The target is a winged helix-turn-helix domain-containing protein from Pseudomonadota, possibly just one domain of it. The binding site spans an exposed strand near its N-terminus, neighbouring helices and loops toward its C-terminus.

Target sequence: QARTLSVDGKPATLSSSEFALLKIFVNHALRTLTRKRLLELLHGPEYDGTDRGIDVQVWRLRRILETDPSTPRFIQTVRGRGYVFVPDGEAHAQT

Starting 64-residue minibinder: SLEERFRDGLVRILFMRGGRRIVLEMPPKEFKFNEKYFKPVIEEENGIKYIVLYPLSEKELAQQ

This is the structural model for those sequences.
Amino acid sequence: QARTLSVDGKPATLSSSEFALLKIFVNHALRTLTRKRLLELLHGPEYDGTDRGIDVQVWRLRRILETDPSTPRFIQTVRGRGYVFVPDGEAHAQT
Amino acid sequence: SLEERFRDGLVRILFMRGGRRIVLEMPPKEFKFNEKYFKPVIEEENGIKYIVLYPLSEKELAQQ
């Protein structure tokens, strides 16, 4: 209850891990985050799991947040680097 | 001051992009933003208050 998301006025159901990832993105808006950095922020610096699970979690968030998850506007991919949350406007993270 | 303005001591943050309106609620201690790039503004819609993160203007960026 203390950690909620609504999309277009309707409550969205997120797992605790999905909300934690979304919060990380929001807290680092416009900063490109590598998969390694995302895993460190989610799990702590001693985490030794694979970073490929991040792509699945980002896809799940996009399905909840984006009008078209294949053309994401909030959680964008920065090719060769990772992901970035773009809150409002046309501003984009730069290299 | 941001913490005071919201129901049950939670902050409520609004984002509008790509035809989507999303609202997050969370404890105030969990919400952060980069003050070098954003200013938080309280806006009200239908009697409900939200934090909106506005990018700093070029003038505001120059004054840091």
């Amino acid at each position: 209850q203390a950690r909620t998301l609504s999309v277009d006025g309707k409550p969205a159901t997120l797992s605790s891990s999905e909300f934690a990832l979304l919060k990380i993105f929001v807290n680092h808006a416009l900063r490109t985050l590598t998969r390694k950095r995302l895993l460190e922020l989610l799990h702590g610096p001693e985490y030794d799991g694979t970073d490929r699970g991040i792509d699945v979690q980002v896809w799940r968030l996009r399905r909840i947040l984006e009008t078209d998850p294949s053309t994401p506007r909030f959680i964008q991919t920065v090719r060769g680097r990772g992901y970035v949350f773009v809150p409002d406007g046309e501003a984009h993270a730069q290299t | 001051s941001l913490e005071e303005r919201f129901r049950d001591g939670l902050v409520r943050i609004l984002f509008m992009r790509g035809g989507r309106r999303i609202v997050l609620e969370m404890p105030p201690k969990e919400f952060k933003f980069n003050e070098k790039y954003f200013k938080p503004v309280i806006e009200e819609e239908n009697g409900i208050k939200y934090i909106v993160l506005y990018p700093l203007s070029e003038k505001e960026l120059a004054q840091q």

All structures and outcomes here come from computation, and no affinity has been measured. Each variant carries mutations in the binder and is compared with the parent sequence, the best design up to that point.

What happens with glutamine in place of Arg20?

Prediction: The variant ranks far lower. The binder's arginine forms a salt bridge with target Asp8, packs against Val7 and Phe74, and hydrogen-bonds to the backbone of Leu65 and Glu66. Glutamine keeps the Leu65 bond and adds one to Thr67, but the lost charge and reach probably matter more.

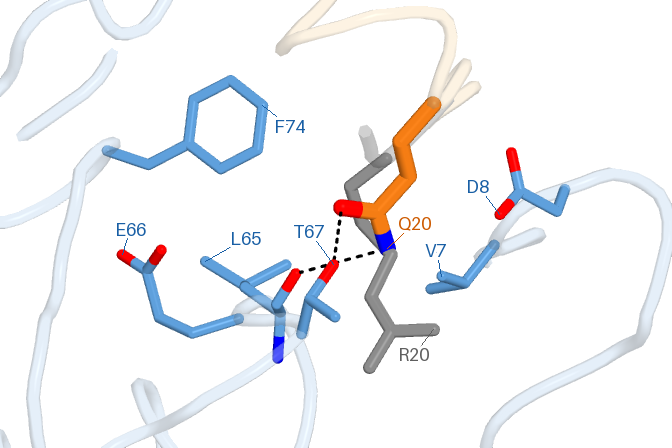
Glutamine (orange, new) in place of Arg20 (gray, old), with target residues in blue, including Asp8, Leu65 and Thr67. In every panel, a dashed line is a polar contact in that particular model; only those that persist from model to model count as bonds in the text.

What about phenylalanine in place of Leu10, tyrosine in place of Met16, glutamate in place of Arg17 and lysine in place of Arg21?

Prediction: This is expected to be a much weaker binder. Glutamate pairs with target Arg73, but sits near the like-charged Glu66 and loses arginine's hydrogen bonds to the target backbone. Phenylalanine only grazes target Ala2. No one mutation can be singled out.

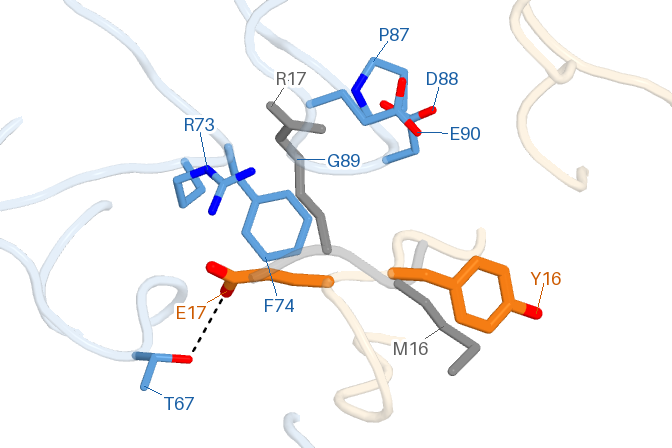
Glutamate at 17 and tyrosine at 16, with target Arg73, Phe74 and Pro87.

How does tyrosine in place of Ile22 fare?

Prediction: It is predicted to diminish binding. Tyrosine keeps isoleucine's packing against target Val7, Leu65 and Phe74, and adds a hydrogen bond to the Leu65 backbone. Its bulk may disturb the fit nearby, since binder Gly18 loses its bond to target Thr67.

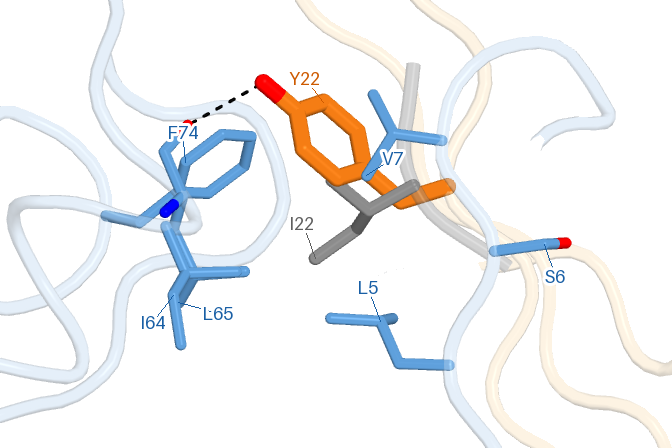
Tyrosine at 22, with target Val7, Leu65 and Phe74.

What follows from valine in place of Phe15?

Prediction: The mutation is predicted to be very damaging. From the binder's first strand, phenylalanine covers target Val26, Phe74, Phe85 and Pro87. Valine no longer reaches Val26 and probably fills this hydrophobic patch less well.

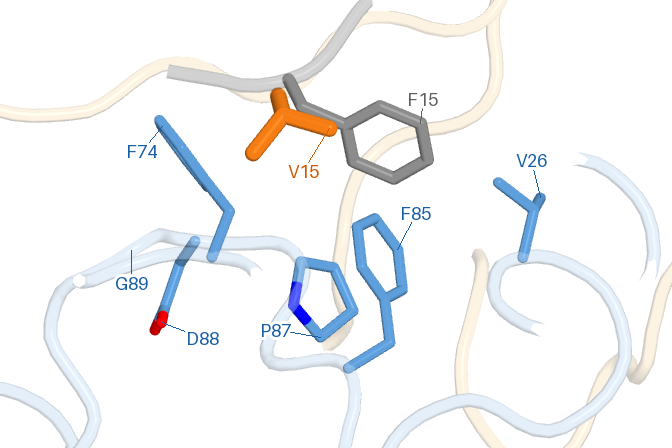
Valine at 15, with target Val26, Phe74, Phe85 and Pro87.

And threonine in place of Ile22?

Prediction: This variant ranks far lower. Threonine still touches target Val7 and Leu65, but loses Phe74, and the binder shifts position. A hydroxyl group is probably ill suited to these nonpolar neighbours.

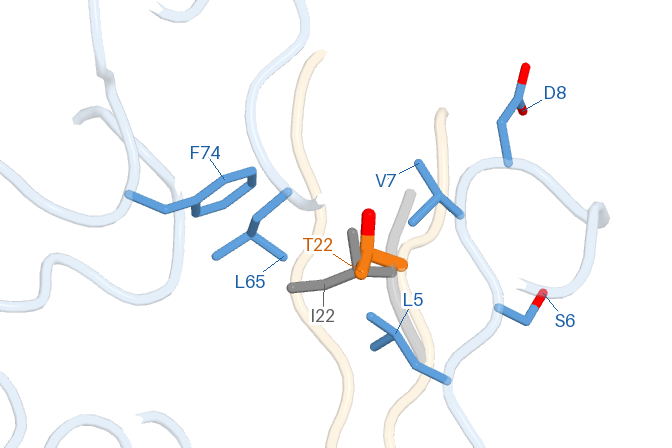
Threonine at 22, with target Val7, Leu65 and Phe74.

What does glutamine in place of Met16 do?

Prediction: It is predicted to be tolerated, with no clear gain, so the parent sequence stays. Both side chains merely brush target Phe74, Pro87 and Asp88, suggesting that little depends on them.

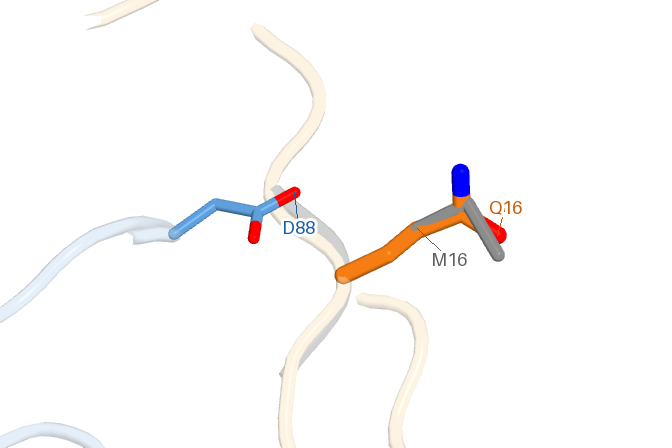
Glutamine at 16, with target Asp88.

What comes of arginine in place of Met16, valine in place of Ile22, isoleucine in place of Leu24 and aspartate in place of Asn34?

Prediction: Together they are predicted to boost binding, and the variant becomes the parent sequence. Aspartate turns a glancing contact with target Arg31 into a salt bridge. Valine preserves the nonpolar packing at 22, while Ile24 keeps target Leu22 and trades Leu5 and Val26 for Phe19. Arg16 stays peripheral. The gain cannot be assigned to any one mutation.

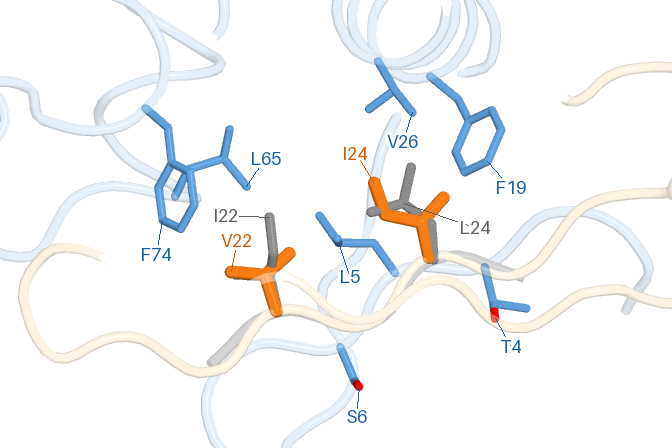
Valine at 22 and isoleucine at 24, with target Leu5, Phe19, Leu65 and Phe74.

How about isoleucine in place of Phe38?

Prediction: This is expected to be a stronger binder, and the mutation is carried forward. Isoleucine, in the third strand, keeps the packing against target Ala29 and Leu30 but gives up Pro87. The smaller side chain may let the binder settle differently: its Phe15 trades target Val26 for Leu65, and its Arg17 gains a salt bridge with target Glu90.

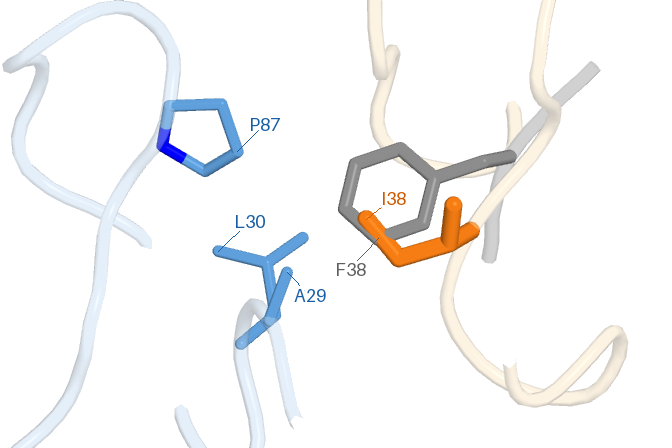
Isoleucine at 38, with target Ala29, Leu30 and Pro87.

What happens with tyrosine in place of Phe15, proline in place of Arg17, tryptophan in place of Glu30 and leucine in place of Ile38?

Prediction: The variant ranks lower. Proline loses the salt bridge to target Glu90, and tryptophan replaces those to Arg3 and Lys23 with packing. Tyrosine trades target Leu65 for Val26, and leucine loses Ala29. The missing charge pairs are one plausible cause.

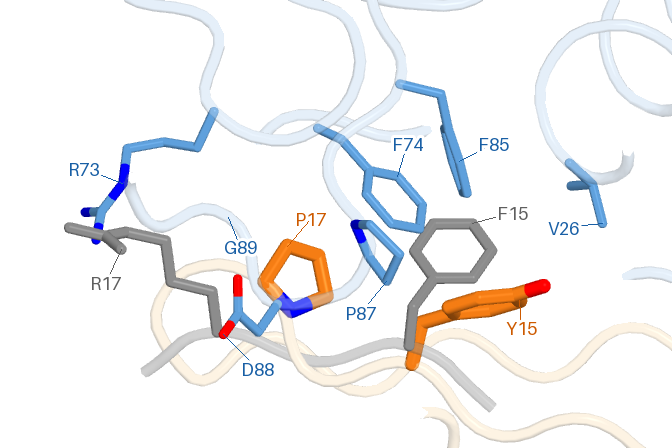
Tyrosine at 15 and proline at 17, with target Val26, Phe74 and Pro87.

What about histidine in place of Arg17, methionine in place of Ile24, leucine in place of Lys32 and asparagine in place of Asp34?

Prediction: The ranking is essentially unchanged, and the parent sequence stays. Salt bridges to target Glu90 and Arg31 disappear, but histidine bonds to the backbone of Asp88 and Gly89, and methionine packs more broadly. Leucine keeps lysine's contacts with target Asn27. Gains and losses may cancel.

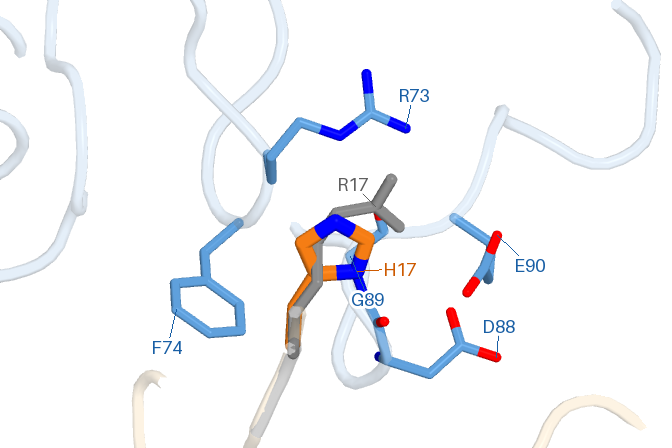
Histidine at 17, with target Arg73, Phe74, Asp88 and Gly89.

What is the effect of isoleucine in place of Val23?

Prediction: It is predicted to be tolerated, without displacing the parent sequence. This second-strand position pairs with target Ser6 through the backbone, which either strand-favoring residue can do.

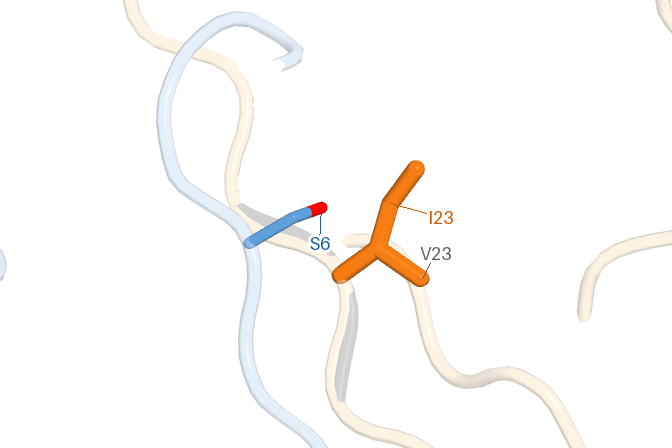
Isoleucine at 23, with target Ser6.

And tyrosine in place of Phe31?

Prediction: The mutation is predicted to be damaging. Both rings make only marginal contact with target Asn27, so their own contacts do not explain the result.

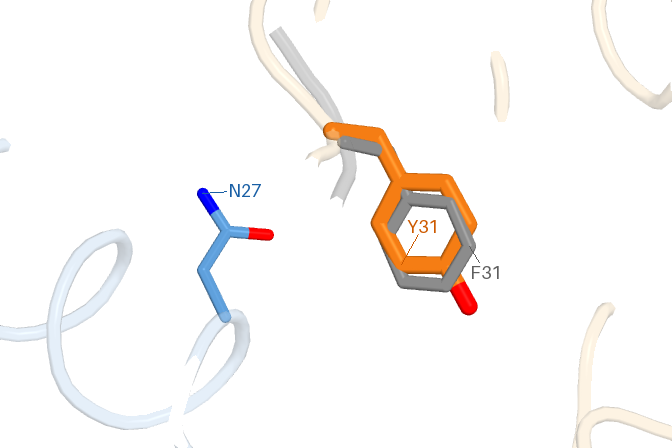
Tyrosine at 31, with target Asn27.

What follows from isoleucine in place of Leu10, lysine in place of Met26, tryptophan in place of Tyr37 and methionine in place of Leu53?

Prediction: A weaker binder is expected. Tryptophan adds packing against target Leu30, and methionine against Val26 and Phe85. However, isoleucine loses target Ala2, and lysine loses the packing against target Lys23, whose charge it shares. These losses may outweigh the gains.

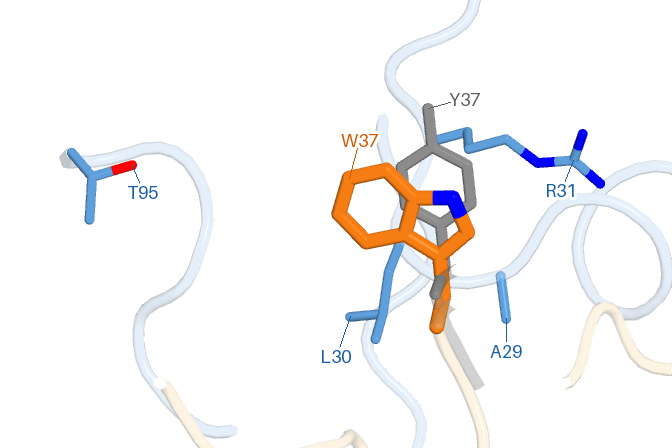
Tryptophan at 37, with target Leu30 and Arg31.

How do tyrosine in place of Arg17, isoleucine in place of Arg20, methionine in place of Arg21 and threonine in place of Phe31 fare?

Prediction: They are predicted to diminish binding sharply. The binder shifts, positions 20, 21 and 31 have no steady contact, and tyrosine only skims target Pro87. The salt bridges to target Asp8 and Glu90 vanish, though the separate effects cannot be untangled.

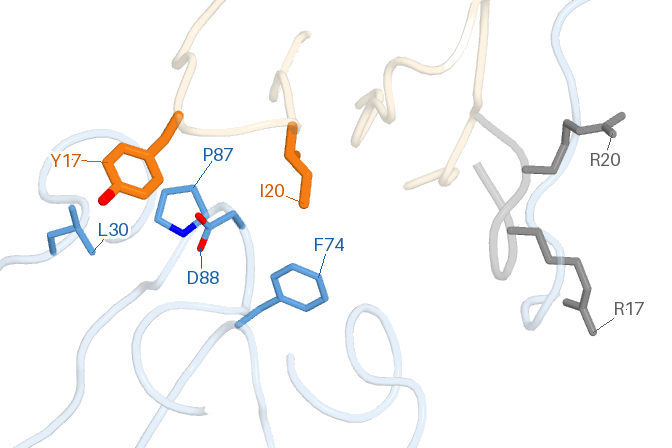
Tyrosine at 17 and isoleucine at 20, with the old binder overlaid on the new pose, and target Phe74, Pro87 and Asp88.

What comes of isoleucine in place of Val22, valine in place of Glu25, glutamate in place of Tyr37 and isoleucine in place of Leu53?

Prediction: The combination ranks lower. Ile22 trades target Leu5 and Val7 for Phe74. Val25 keeps the backbone pairing with target Thr4 but loses the side-chain hydrogen bond, and glutamate gives up tyrosine's packing against target Arg31. Ile53 still touches target Pro87. Several modest losses may add up.

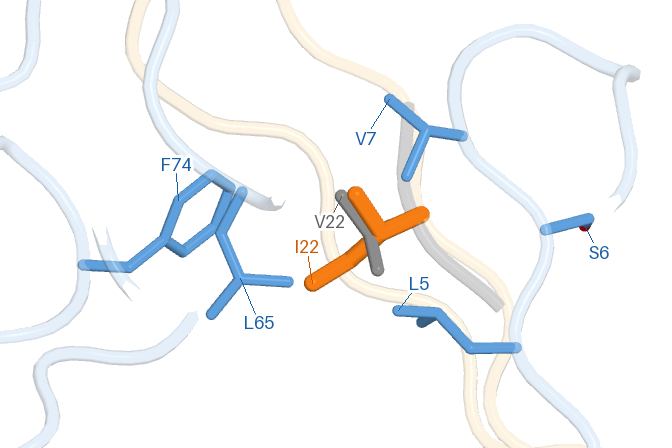
Isoleucine at 22, with target Leu5, Val7, Leu65 and Phe74.

What about tryptophan in place of Arg16, glutamate in place of Arg17, glutamine in place of Glu30 and arginine in place of Ile38?

Prediction: These mutations are predicted to be severely damaging. No reliable bound structure emerges, so new contacts cannot be read. Possible causes include reversing the charge facing target Glu90, removing the one facing Arg3 and Lys23, and putting a charge against Leu30.

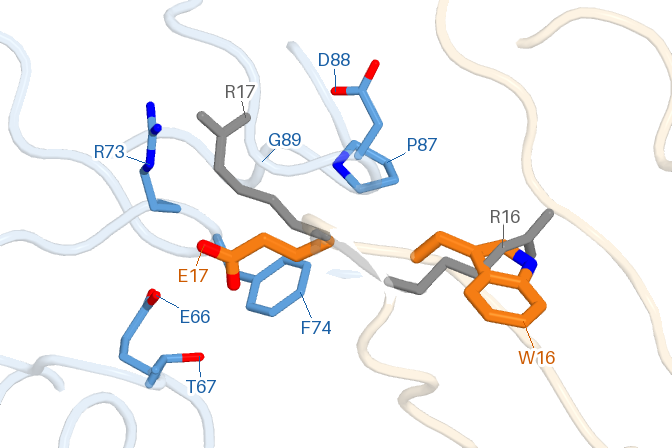
Glutamate at 17 and tryptophan at 16, with target Arg73, Phe74 and Asp88.

What does threonine in place of Glu25 do?

Prediction: The variant ranks about level with the parent sequence, which is retained. Threonine preserves both backbone pairing and side-chain hydrogen bonding with target Thr4, so a negative charge seems unnecessary here.

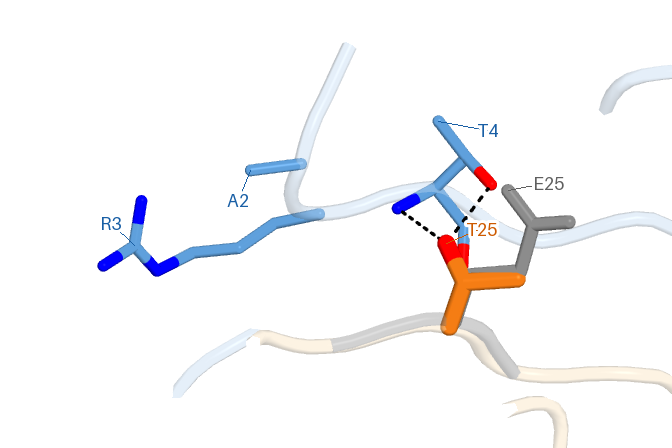
Threonine at 25, with target Arg3 and Thr4.

How about histidine in place of Arg16, serine in place of Arg17, alanine in place of Arg20 and phenylalanine in place of Tyr37?

Prediction: A far weaker binder is expected. Position 16 remains peripheral and 37 still packs against target Arg31. Serine and alanine, however, lose the salt bridges to target Glu90 and Asp8 and the hydrogen bonds to its backbone. The outcome fits the earlier cost of replacing Arg20 alone.

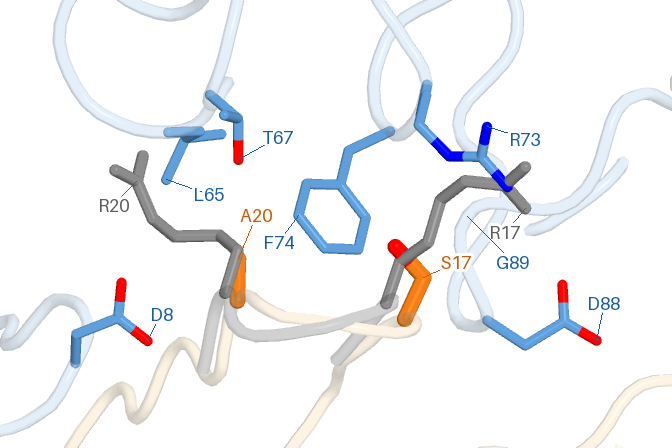
Serine at 17 and alanine at 20, with target Asp8, Arg73 and Phe74.

What happens with serine in place of Phe15, phenylalanine in place of Val23, glycine in place of Glu30 and proline in place of Phe33?

Prediction: The variant ranks far lower, and its placement on the target is too uncertain to interpret. Losing the ring at 15 is a likely contributor, given the valine result, but the lost charge at 30 or altered loop geometry could also matter.

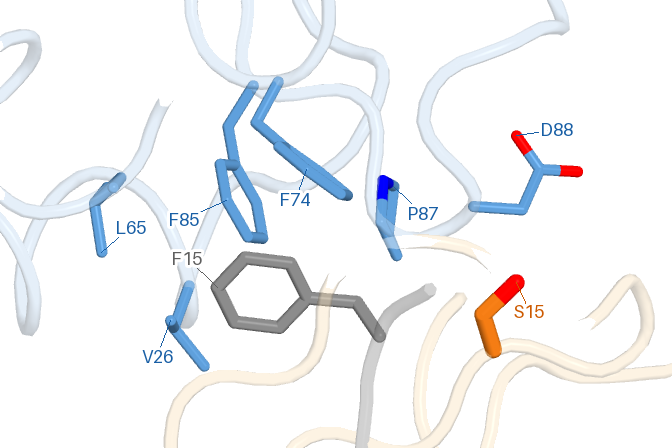
Serine at 15, with target Leu65, Phe74, Phe85 and Pro87.

The best design overall carries Arg16, Val22, Ile24, Asp34 and Ile38. It ranks above the starting design, and its interface is predicted with confidence.

Final sequence: SLEERFRDGLVRILFRRGGRRVVIEMPPKEFKFDEKYIKPVIEEENGIKYIVLYPLSEKELAQQ

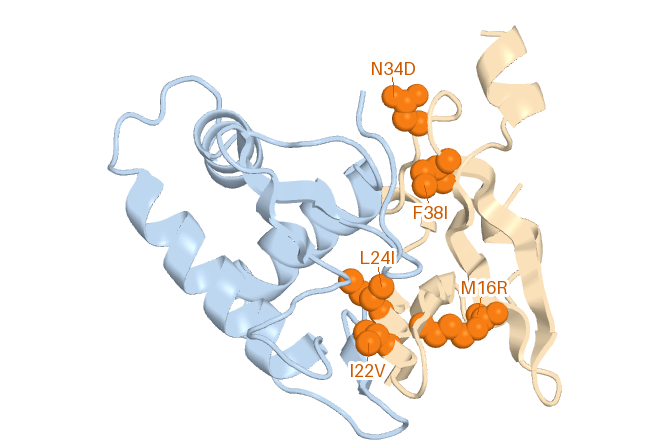
The final complex, with the target pale blue, the binder pale orange and side chains that differ from the start as orange spheres.

The predictions favor a binder whose second strand pairs, through positions 21, 23 and 25, with the backbone of target Asp8, Ser6 and Thr4. Around this, they favor arginine at 20 for target Asp8, phenylalanine at 15 for the patch around Phe74, Phe85 and Pro87, and a compact nonpolar residue at 22 for Val7 and Leu65. Isoleucine is preferred to phenylalanine at 38, against target Ala29 and Leu30.

With evidence only from combined mutations, they also favor arginine or histidine at 17, a hydrophobic residue at 24 and glutamate at 30, facing target Arg3 and Lys23. Binder positions 16, 23 and 25 allow some variation. The predictions argue against replacing Arg20, shrinking Phe15, placing a polar or bulky side chain at 22, or putting tyrosine at 31.